# Mutations in an antibody Fv designed against FliS

The target is the bacterial flagellar secretion chaperone FliS: MLCSKQQALYAYTQTRISSIEHPLDPIIMLYESSIEALGKAVEAIREKDIQRKIRYIDKAIAILEGLLSSLNTEVGGEIALNLQELYLYMIKELTTANIKNDTAKVEHVTTLLKELKEAWTQIRLEFKSNQ

The starting Fv, numbered sequentially along each chain, is: VH: EVQLQESGPSLVKPSQTLSLTCSVTGDAELILQWSWIRKFPGNKLEYMGYIRNEIYTHYHPSLKSRISITRDTSKNQYYLQLNSVTTEDTATYYCASLNGFVWGAGTTVTVSS VL: DIVLTQSPATLSVTPGDSVSLSCRASQSRSSKLHWYQQKSHESPRLLIKYADILASGIPSRFSGSGSGTDFTLSINSVETEDFGMYFCQQTSSNPTTFGGGTKLEIK

Co-folded model of the target and the binder:
């Protein structure tokens, strides 16, 4: 239990320059931004606004690619490797959804992101209360 | 849509410090990681290192003792410093988002007396 | 360090030919292998990401395949604008590395 939460934190732990910001805070903000972008993408699909759909799906993909590239698989262990595969899955699903205007795929990825954000938020809160 | 442009000197003398700036326009907020990559004469590409989340860095082991990558968030600029250069550092230098998904135009630096 | 070996070093073809470029990794890793094109006096341009995903704006005549240690970039019916250098890159392990390149040139 404690090892799993520590391993999850190490998935995004980096060599640090002196900083007071918690490493999960920017990660959680990126999750929020991707979820918001995908909500706007679904709206754009329903309004048949192809240019805004492309813009918002591409924004979410760019965020996922940033989250993927930021993973430290050398010290994050199995959790970092599982997150890597999940982000790749999401990128592929959104790429397909962008081509096919498939709102179900967009909403599926959104649900996964919300679940992960909730898990990261709980880990962040537990670290705050223990400090 | 992120656009990158390198700037700095085209000629640096041996033993000096090479300093380059990458200016970023567009949706830079979406990109967590900014990289420097160089191409030597003869078309060999070398990944030099990155800065992530504004403060975390990773450098190629062969450069670790003399490289510094930094950011000024107020200017949307990223910087490369390479100390104690030799003629072997003559190359075209690129800044890039992530590990090379978007590249700047590149700037050629010659190290010569 | 992961070494990426690209072959052939030079590939001479006529427009309309279909070609395959090889990238072999010294160790088996994830599918974090990417392909770039660089024409004379231009910066590199992403073609394929994560082994087989076509990058935005890239013509469908380009495709990627492979896993483990062996990766392939395929160009179906080469066009005159396709001549130039092609590089593979792995981002599975630090330090991130590039292959030595394949020059695609007109026969």
């Amino acid at each position: 239990m404690l090892c799993s939460k520590q391993q999850a934190l190490y998935a995004y732990t980096q060599t640090r320059i002196s900083s007071i910001e918690h490493p999960l805070d920017p990660i959680i903000m990126l999750y929020e931004s991707s979820i918001e972008a995908l909500g706007k993408a679904v709206e754009a699909i329903r309004e048949k606004d192809i240019q805004r759909k492309i813009r918002y799906i591409d924004k979410a993909i760019a965020i996922l690619e940033g989250l993927l590239s930021s993973l430290n698989t050398e010290v994050g262990g199995e959790i970092a490797l599982n997150l890597q595969e999940l982000y790749l899955y999401m990128i592929k699903e959104l790429t397909t959804a962008n081509i096919k205007n498939d709102t179900a795929k967009v909403e599926h990825v959104t649900t996964l992101l919300k679940e992960l954000k909730e898990a990261w938020t709980q880990i962040r809160l537990e670290f705050k209360s223990n400090q | 849509e992120v656009q990158l442009q390198e700037s700095g000197p085209s000629l640096v003398k041996p033993s000096q410090t090479l300093s380059l700036t990458c200016s970023v326009t567009g949706d830079a907020e979406l990109i967590l990681q900014w990289s420097w990559i160089r191409k030597f004469p003869g078309n060999k590409l070398e990944y030099m290192g990155y800065i992530r989340n504004e403060i975390y860095t990773h450098y190629h082991p062969s450069l670790k003792s003399r490289i510094s990558i930094t950011r000024d968030t107020s200017k949307n600029q990223y910087y490369l410093q390479l100390n104690s250069v030799t003629t072997e550092d003559t190359a075209t230098y690129y800044c890039a988002s992530l590990n090379g998904f978007v590249w700047g135009a590149g700037t050629t630096v010659t190290v010569s007396s | 360090d992961i070494v990426l070996t690209q072959s052939p070093a030079t590939l001479s073809v006529t427009p309309g030919d279909s070609v395959s470029l090889s990238c072999r990794a010294s160790q088996s890793r994830s599918s974090k292998l990417h392909w770039y094109q660089q024409k004379s006096h231009e910066s590199p341009r992403l073609l394929i990401k994560y082994a087989d995903i076509l990058a935005s704006g890239i013509p469908s005549r380009f495709s990627g395949s492979g896993s483990g240690t062996d990766f392939t970039l395929s160009i179906n019916s080469v066009e005159t604008e396709d001549f130039g250098m092609y590089f593979c890159q792995q981002t599975s392990s630090n330090p991130t590395t590039f292959g030595g390149g394949t020059k695609l040139e007109i026969k």

All structures and binding effects described here are computational predictions, not experimental measurements.

## VH leucine 30 to glutamate, VL serine 30 to tyrosine, VL isoleucine 53 to tryptophan

This variant is predicted to bind far worse than the starting design. Originally, VH Leu30 packs against FliS Lys59 and Ile63, VL Ser30 grazes FliS Gln84, and VL Ile53 rests on FliS Lys92. Charge at a hydrophobic contact or added bulk could be responsible, but the variant has no reliable pose to examine.

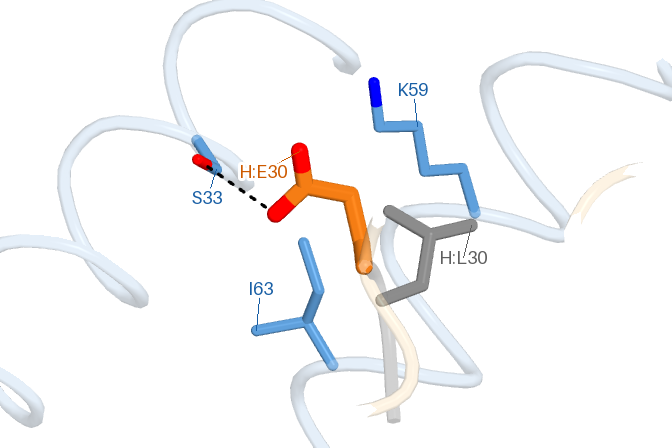
VH leucine 30 to glutamate near FliS Ser33, Lys59 and Ile63, with old side chains gray, new ones orange and target residues blue. Here and below, any dashes link polar atoms that lie close in one sampled model; the text goes by what most predictions agree on, which may be fewer bonds.

## VL serine 30 to arginine

Alone, this CDR-L1 mutation is predicted to be neutral and is not kept. The longer arginine only brushes FliS Gln84 and Glu85, forming no salt bridge.

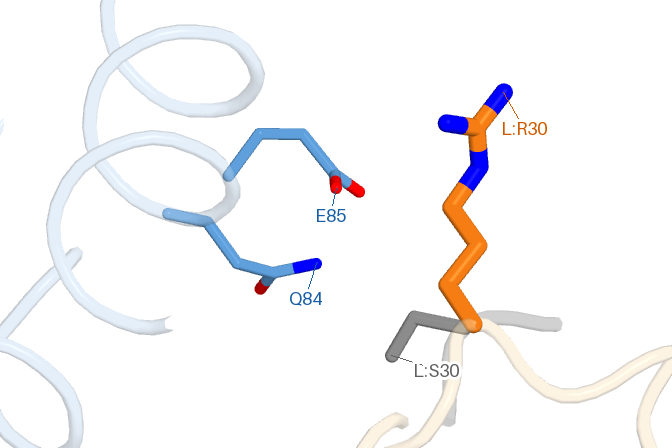
VL serine 30 to arginine beside FliS Gln84 and Glu85.

## VH tyrosine 56 to phenylalanine, VL lysine 49 to asparagine

The pair is predicted to be strongly deleterious. VH Tyr56 normally lies against FliS Gln14, Thr15 and Arg16, while VL Lys49, a framework residue, forms a salt bridge with FliS Glu65. Neutral asparagine cannot replace that charge pairing, a plausible cause, although no dependable complex emerges to confirm it.

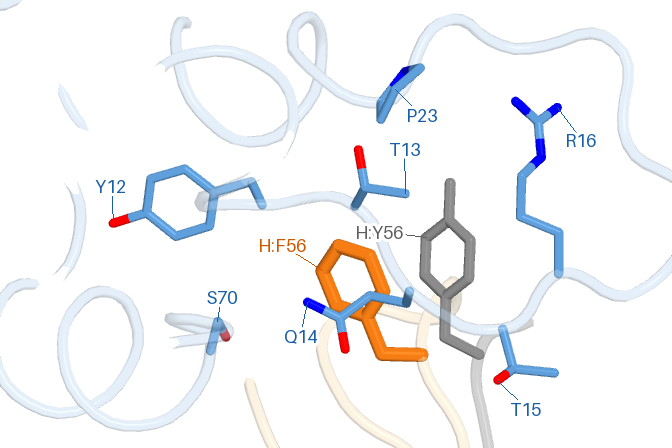
VH tyrosine 56 to phenylalanine, overlaid on the earlier pose near FliS Gln14, Thr15 and Arg16.

## VH tyrosine 56 to histidine, VL tyrosine 50 to lysine, VL isoleucine 53 to tryptophan

The variant comes out far behind in the prediction, and its position on FliS is uncertain. The original VL Tyr50 covers FliS Glu65, Leu68 and Leu88. Lysine may suit those leucines poorly, but the other mutations also alter contacting residues and could contribute.

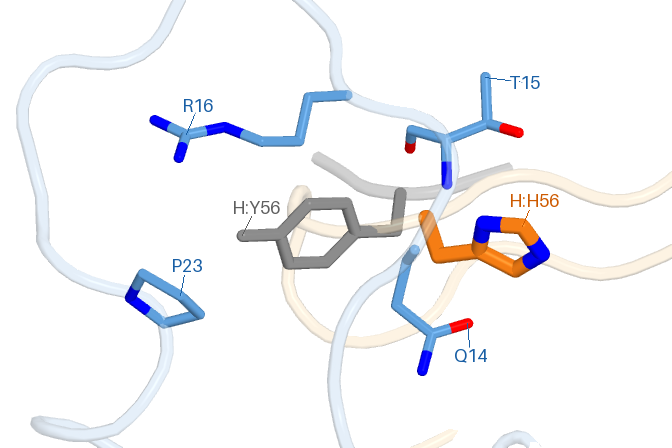
VH tyrosine 56 to histidine, overlaid on the earlier pose near FliS Gln14, Thr15, Arg16 and Pro23.

## VL serine 92 to glutamine

This CDR-L3 mutation is predicted to be beneficial, and the variant becomes the best design so far. Serine scarcely reaches FliS Thr73, whereas glutamine hydrogen-bonds to FliS Gln84. Its greater length and amide tip probably explain the gain.

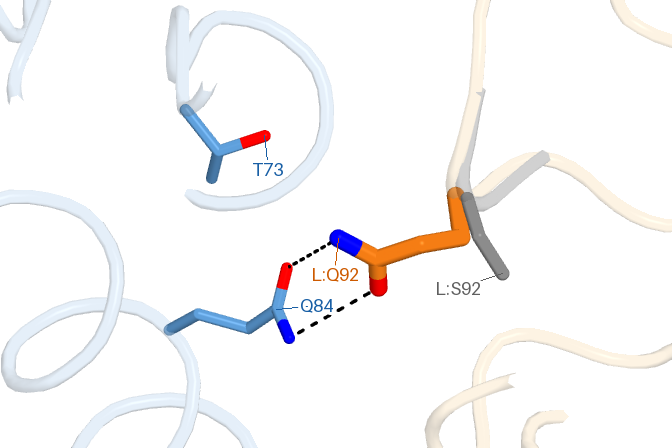
VL serine 92 to glutamine with FliS Thr73 and Gln84.

## VH tyrosine 56 to phenylalanine, VL aspartate 52 to serine

Together, these mutations are expected to reduce affinity. Serine forfeits the salt bridge from VL Asp52 to FliS Lys92, and phenylalanine meets FliS Gln14 more loosely than tyrosine does. Hydrogen bonds from VH Arg52 and VL Gln92 also disappear, so the cost may be shared.

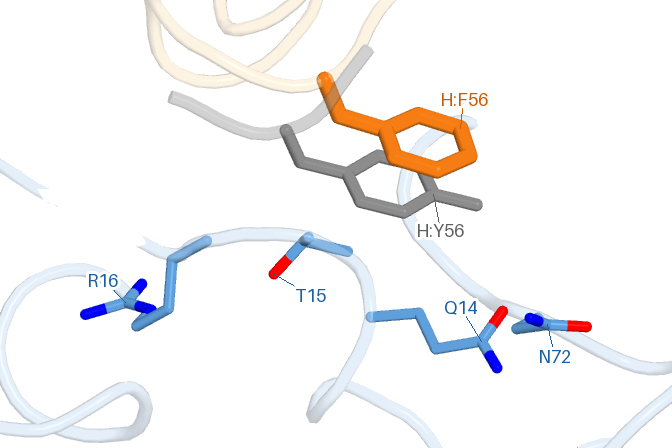
VH tyrosine 56 to phenylalanine near FliS Gln14, Thr15, Arg16 and Asn72.

## VL tyrosine 50 to histidine

The prediction rates this CDR-L2 mutation as neutral, and tyrosine stays. Histidine keeps the contact with FliS Leu88 but gives up Leu68 and Ile91, and VL Gln92 loses its hydrogen bond. A new hydrogen bond from the histidine to FliS Glu65 may compensate.

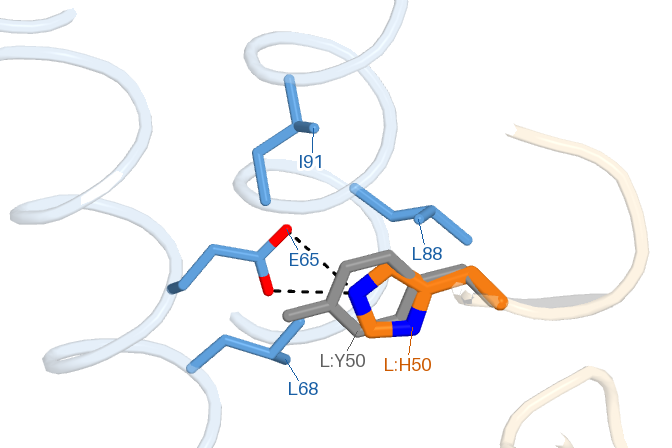
VL tyrosine 50 to histidine with FliS Glu65, Leu68, Leu88 and Ile91.

## VH glutamate 29 to aspartate, VH glutamate 54 to aspartate

This variant is a better predicted binder and becomes the best design so far. Neither position makes stable contact with FliS, before or after. Elsewhere, VH Asn53 gains packing on FliS Ile17, and VL Ile53 on FliS Thr95. Shortening the acidic side chains may subtly reshape CDR-H1 and CDR-H2, but their own contacts offer no explanation.

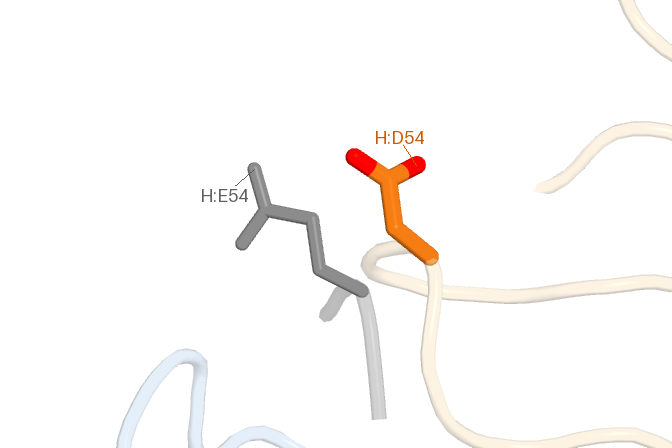
VH glutamate 54 to aspartate, with no target residue close enough to draw.

## VL asparagine 94 to histidine

With this CDR-L3 mutation, the Fv is predicted to bind worse. Asparagine just touches FliS Glu74, and histidine makes no lasting contact. The Fv shifts, and VH Asn53 and Tyr56 lose contacts with the FliS loop around Gln14 to Ile17, suggesting an indirect effect.

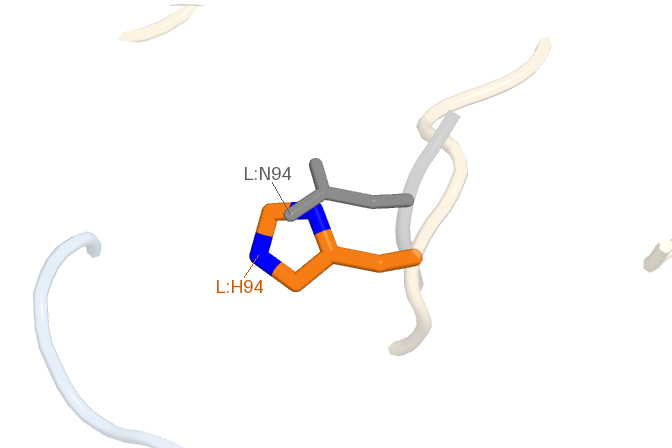
VL asparagine 94 to histidine, with no target residue within drawing range.

## VL lysine 32 to threonine, VL tyrosine 50 to phenylalanine

The combination is expected to reduce affinity sharply. Phenylalanine preserves tyrosine's packing, and threonine still meets FliS Leu68 and Gln84 but lacks lysine's hydrogen bond to Gln84. The Fv moves, gaining hydrogen bonds to FliS Ser70 and Thr73 while VH Asn53 and Leu98 lose contacts. Either the shorter side chain or the missing tyrosine hydroxyl could be responsible.

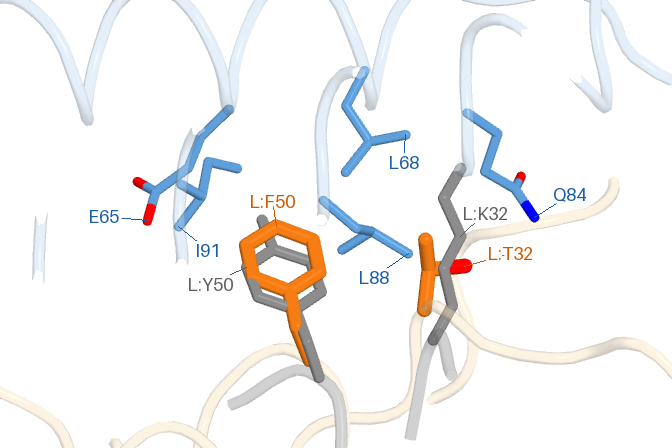
VL tyrosine 50 to phenylalanine and lysine 32 to threonine with FliS Glu65, Leu68, Gln84, Leu88 and Ile91.

## VH arginine 52 to leucine, VH asparagine 53 to phenylalanine, VL lysine 32 to methionine

This variant is a poorer predicted binder. All three mutations remove hydrogen bonds: VH Arg52 to FliS Gln14, VH Asn53 to the FliS Thr15 backbone, and VL Lys32 to FliS Gln84. In a shifted pose, phenylalanine packs on FliS Pro26, Ile27 and Leu30, which apparently does not make up for the losses.

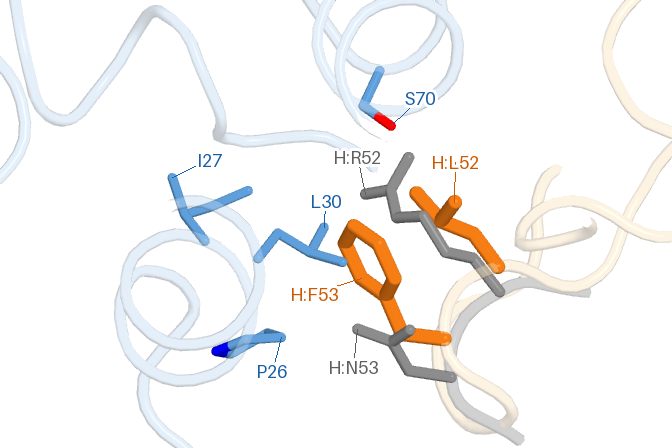
VH asparagine 53 to phenylalanine and arginine 52 to leucine near FliS Pro26, Ile27, Leu30 and Ser70, with the old binder overlaid on the new pose.

## VL serine 30 to arginine, in the updated design

The mutation is again predicted to be neutral and is set aside. Arginine now packs on FliS Leu81 and forms a salt bridge with Glu85, but VH Leu98 loses its contact with FliS Glu65, perhaps cancelling the gain.

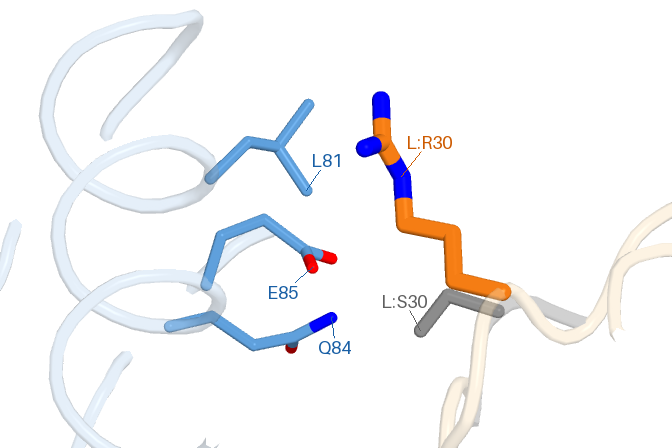
VL serine 30 to arginine with FliS Leu81, Gln84 and Glu85.

## VH leucine 32 to glutamate

This CDR-H1 variant comes out level in the prediction and is not adopted. Leucine only skims FliS Leu30 and Ser70 here, so little seems lost when glutamate makes no stable contact.

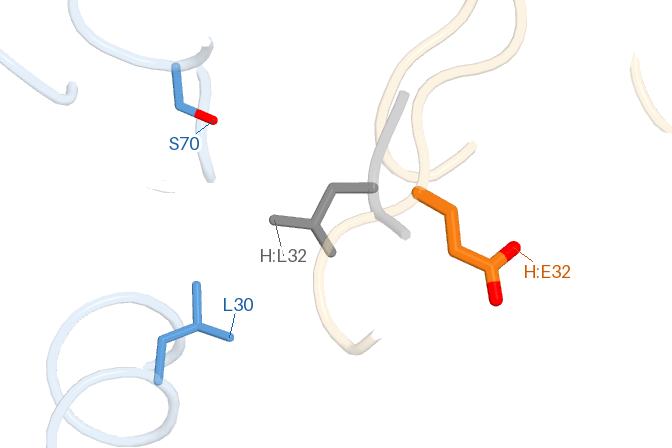
VH leucine 32 to glutamate near FliS Leu30 and Ser70.

## VL tyrosine 50 to glutamine

Glutamine here is predicted to be strongly deleterious. It hydrogen-bonds to FliS Glu65 and touches Leu68 and Leu88, but loses Ile91, and the Fv shifts at the expense of CDR-H2 contacts. Since histidine makes a similar hydrogen bond and is tolerated, a flat, rigid ring may be what matters.

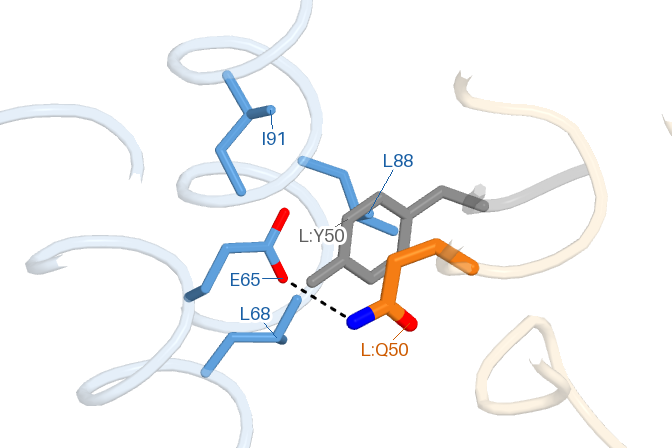
VL tyrosine 50 to glutamine with FliS Glu65, Leu68, Leu88 and Ile91.

## VL lysine 32 to histidine, VL aspartate 52 to glutamate

The pair comes out behind in the prediction. Glutamate preserves the salt bridge to FliS Lys92, while histidine exchanges FliS Gln84 for Leu88. VH Asn53 and VL Ile53 also lose contacts. Leaving Gln84 may be costly, though neither mutation is tested alone.

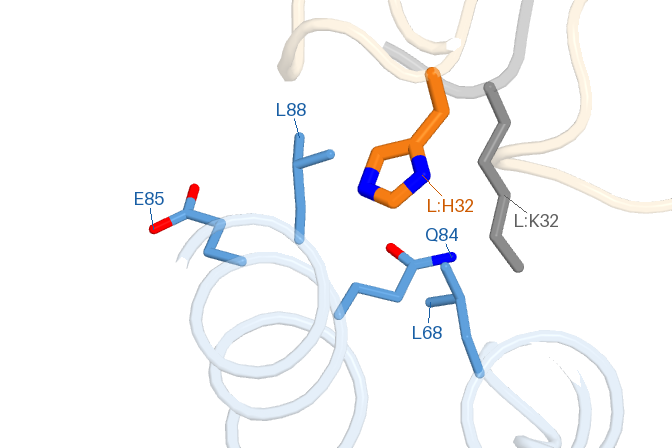
VL lysine 32 to histidine with FliS Leu68, Gln84, Glu85 and Leu88.

## VH isoleucine 55 to glycine, VL serine 30 to arginine, VL lysine 32 to methionine

These mutations together are expected to enhance affinity and are kept. Methionine loses lysine's hydrogen bond but packs across FliS Leu68, Gln84 and Leu88, a largely hydrophobic patch. Arginine lies on FliS Leu81 and pairs with Glu85. Glycine gives up isoleucine's packing on FliS Ile17, and VH Asn53 loses its loop contacts too. The VL gains may outweigh these losses, but arginine alone is neutral and methionine also appears in a poorer variant, so the credit belongs to the combination.

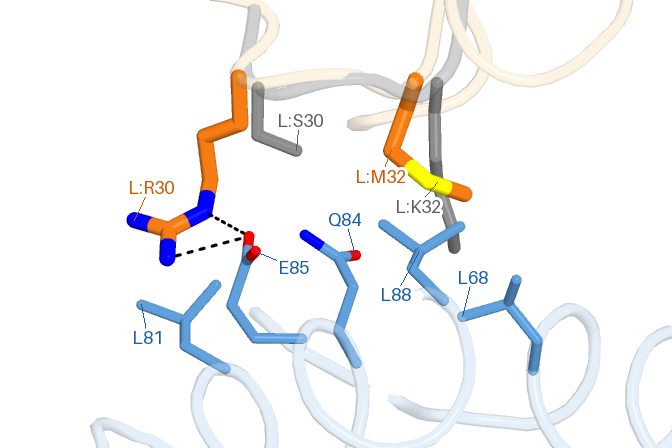
VL lysine 32 to methionine and serine 30 to arginine with FliS Leu68, Leu81, Gln84, Glu85 and Leu88.

## The final design

The best design overall carries VH Asp29, Asp54 and Gly55 with VL Arg30, Met32 and Gln92. It has a confidently modelled interface and is predicted to bind far better than the starting Fv.

Its sequence is: VH: EVQLQESGPSLVKPSQTLSLTCSVTGDADLILQWSWIRKFPGNKLEYMGYIRNDGYTHYHPSLKSRISITRDTSKNQYYLQLNSVTTEDTATYYCASLNGFVWGAGTTVTVSS VL: DIVLTQSPATLSVTPGDSVSLSCRASQSRRSMLHWYQQKSHESPRLLIKYADILASGIPSRFSGSGSGTDFTLSINSVETEDFGMYFCQQTQSNPTTFGGGTKLEIK

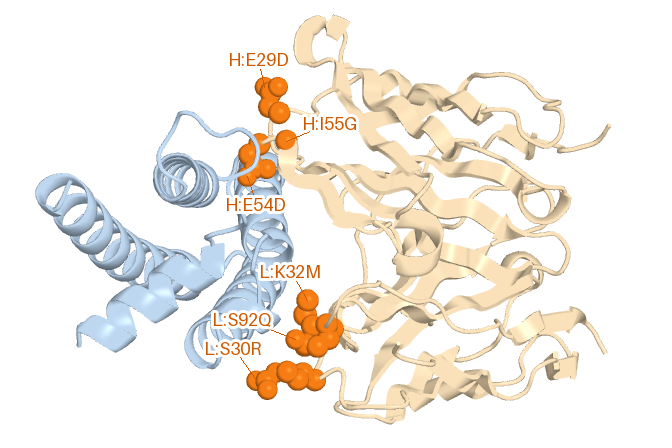
The final complex, with FliS pale blue, the Fv pale orange and mutated side chains as orange spheres.

## What FliS asks of a binder

The predictions favor covering the helical patch of FliS Leu68, Leu88 and Ile91 with an aromatic ring at VL 50, alongside a long side chain at VL 32, methionine in the best combination. Around this patch they favor complementary partners: VL Lys49 for FliS Glu65, VL Asp52 for FliS Lys92, VL Gln92 for FliS Gln84 and, in combination, VL Arg30 for FliS Glu85.

The final model also retains packing by VH Leu30 on FliS Lys59 and Ile63, VH Leu98 and Phe101 on FliS Glu65, VH Arg52 and Tyr56 on FliS Gln14, and VL Ile53 on FliS Lys92.

The predictions disfavor glutamine at VL 50, histidine at VL 94 and changes that displace the Fv. Removing the salt bridges or placing tryptophan at VL 53 also looks risky, although these are tested only alongside other mutations.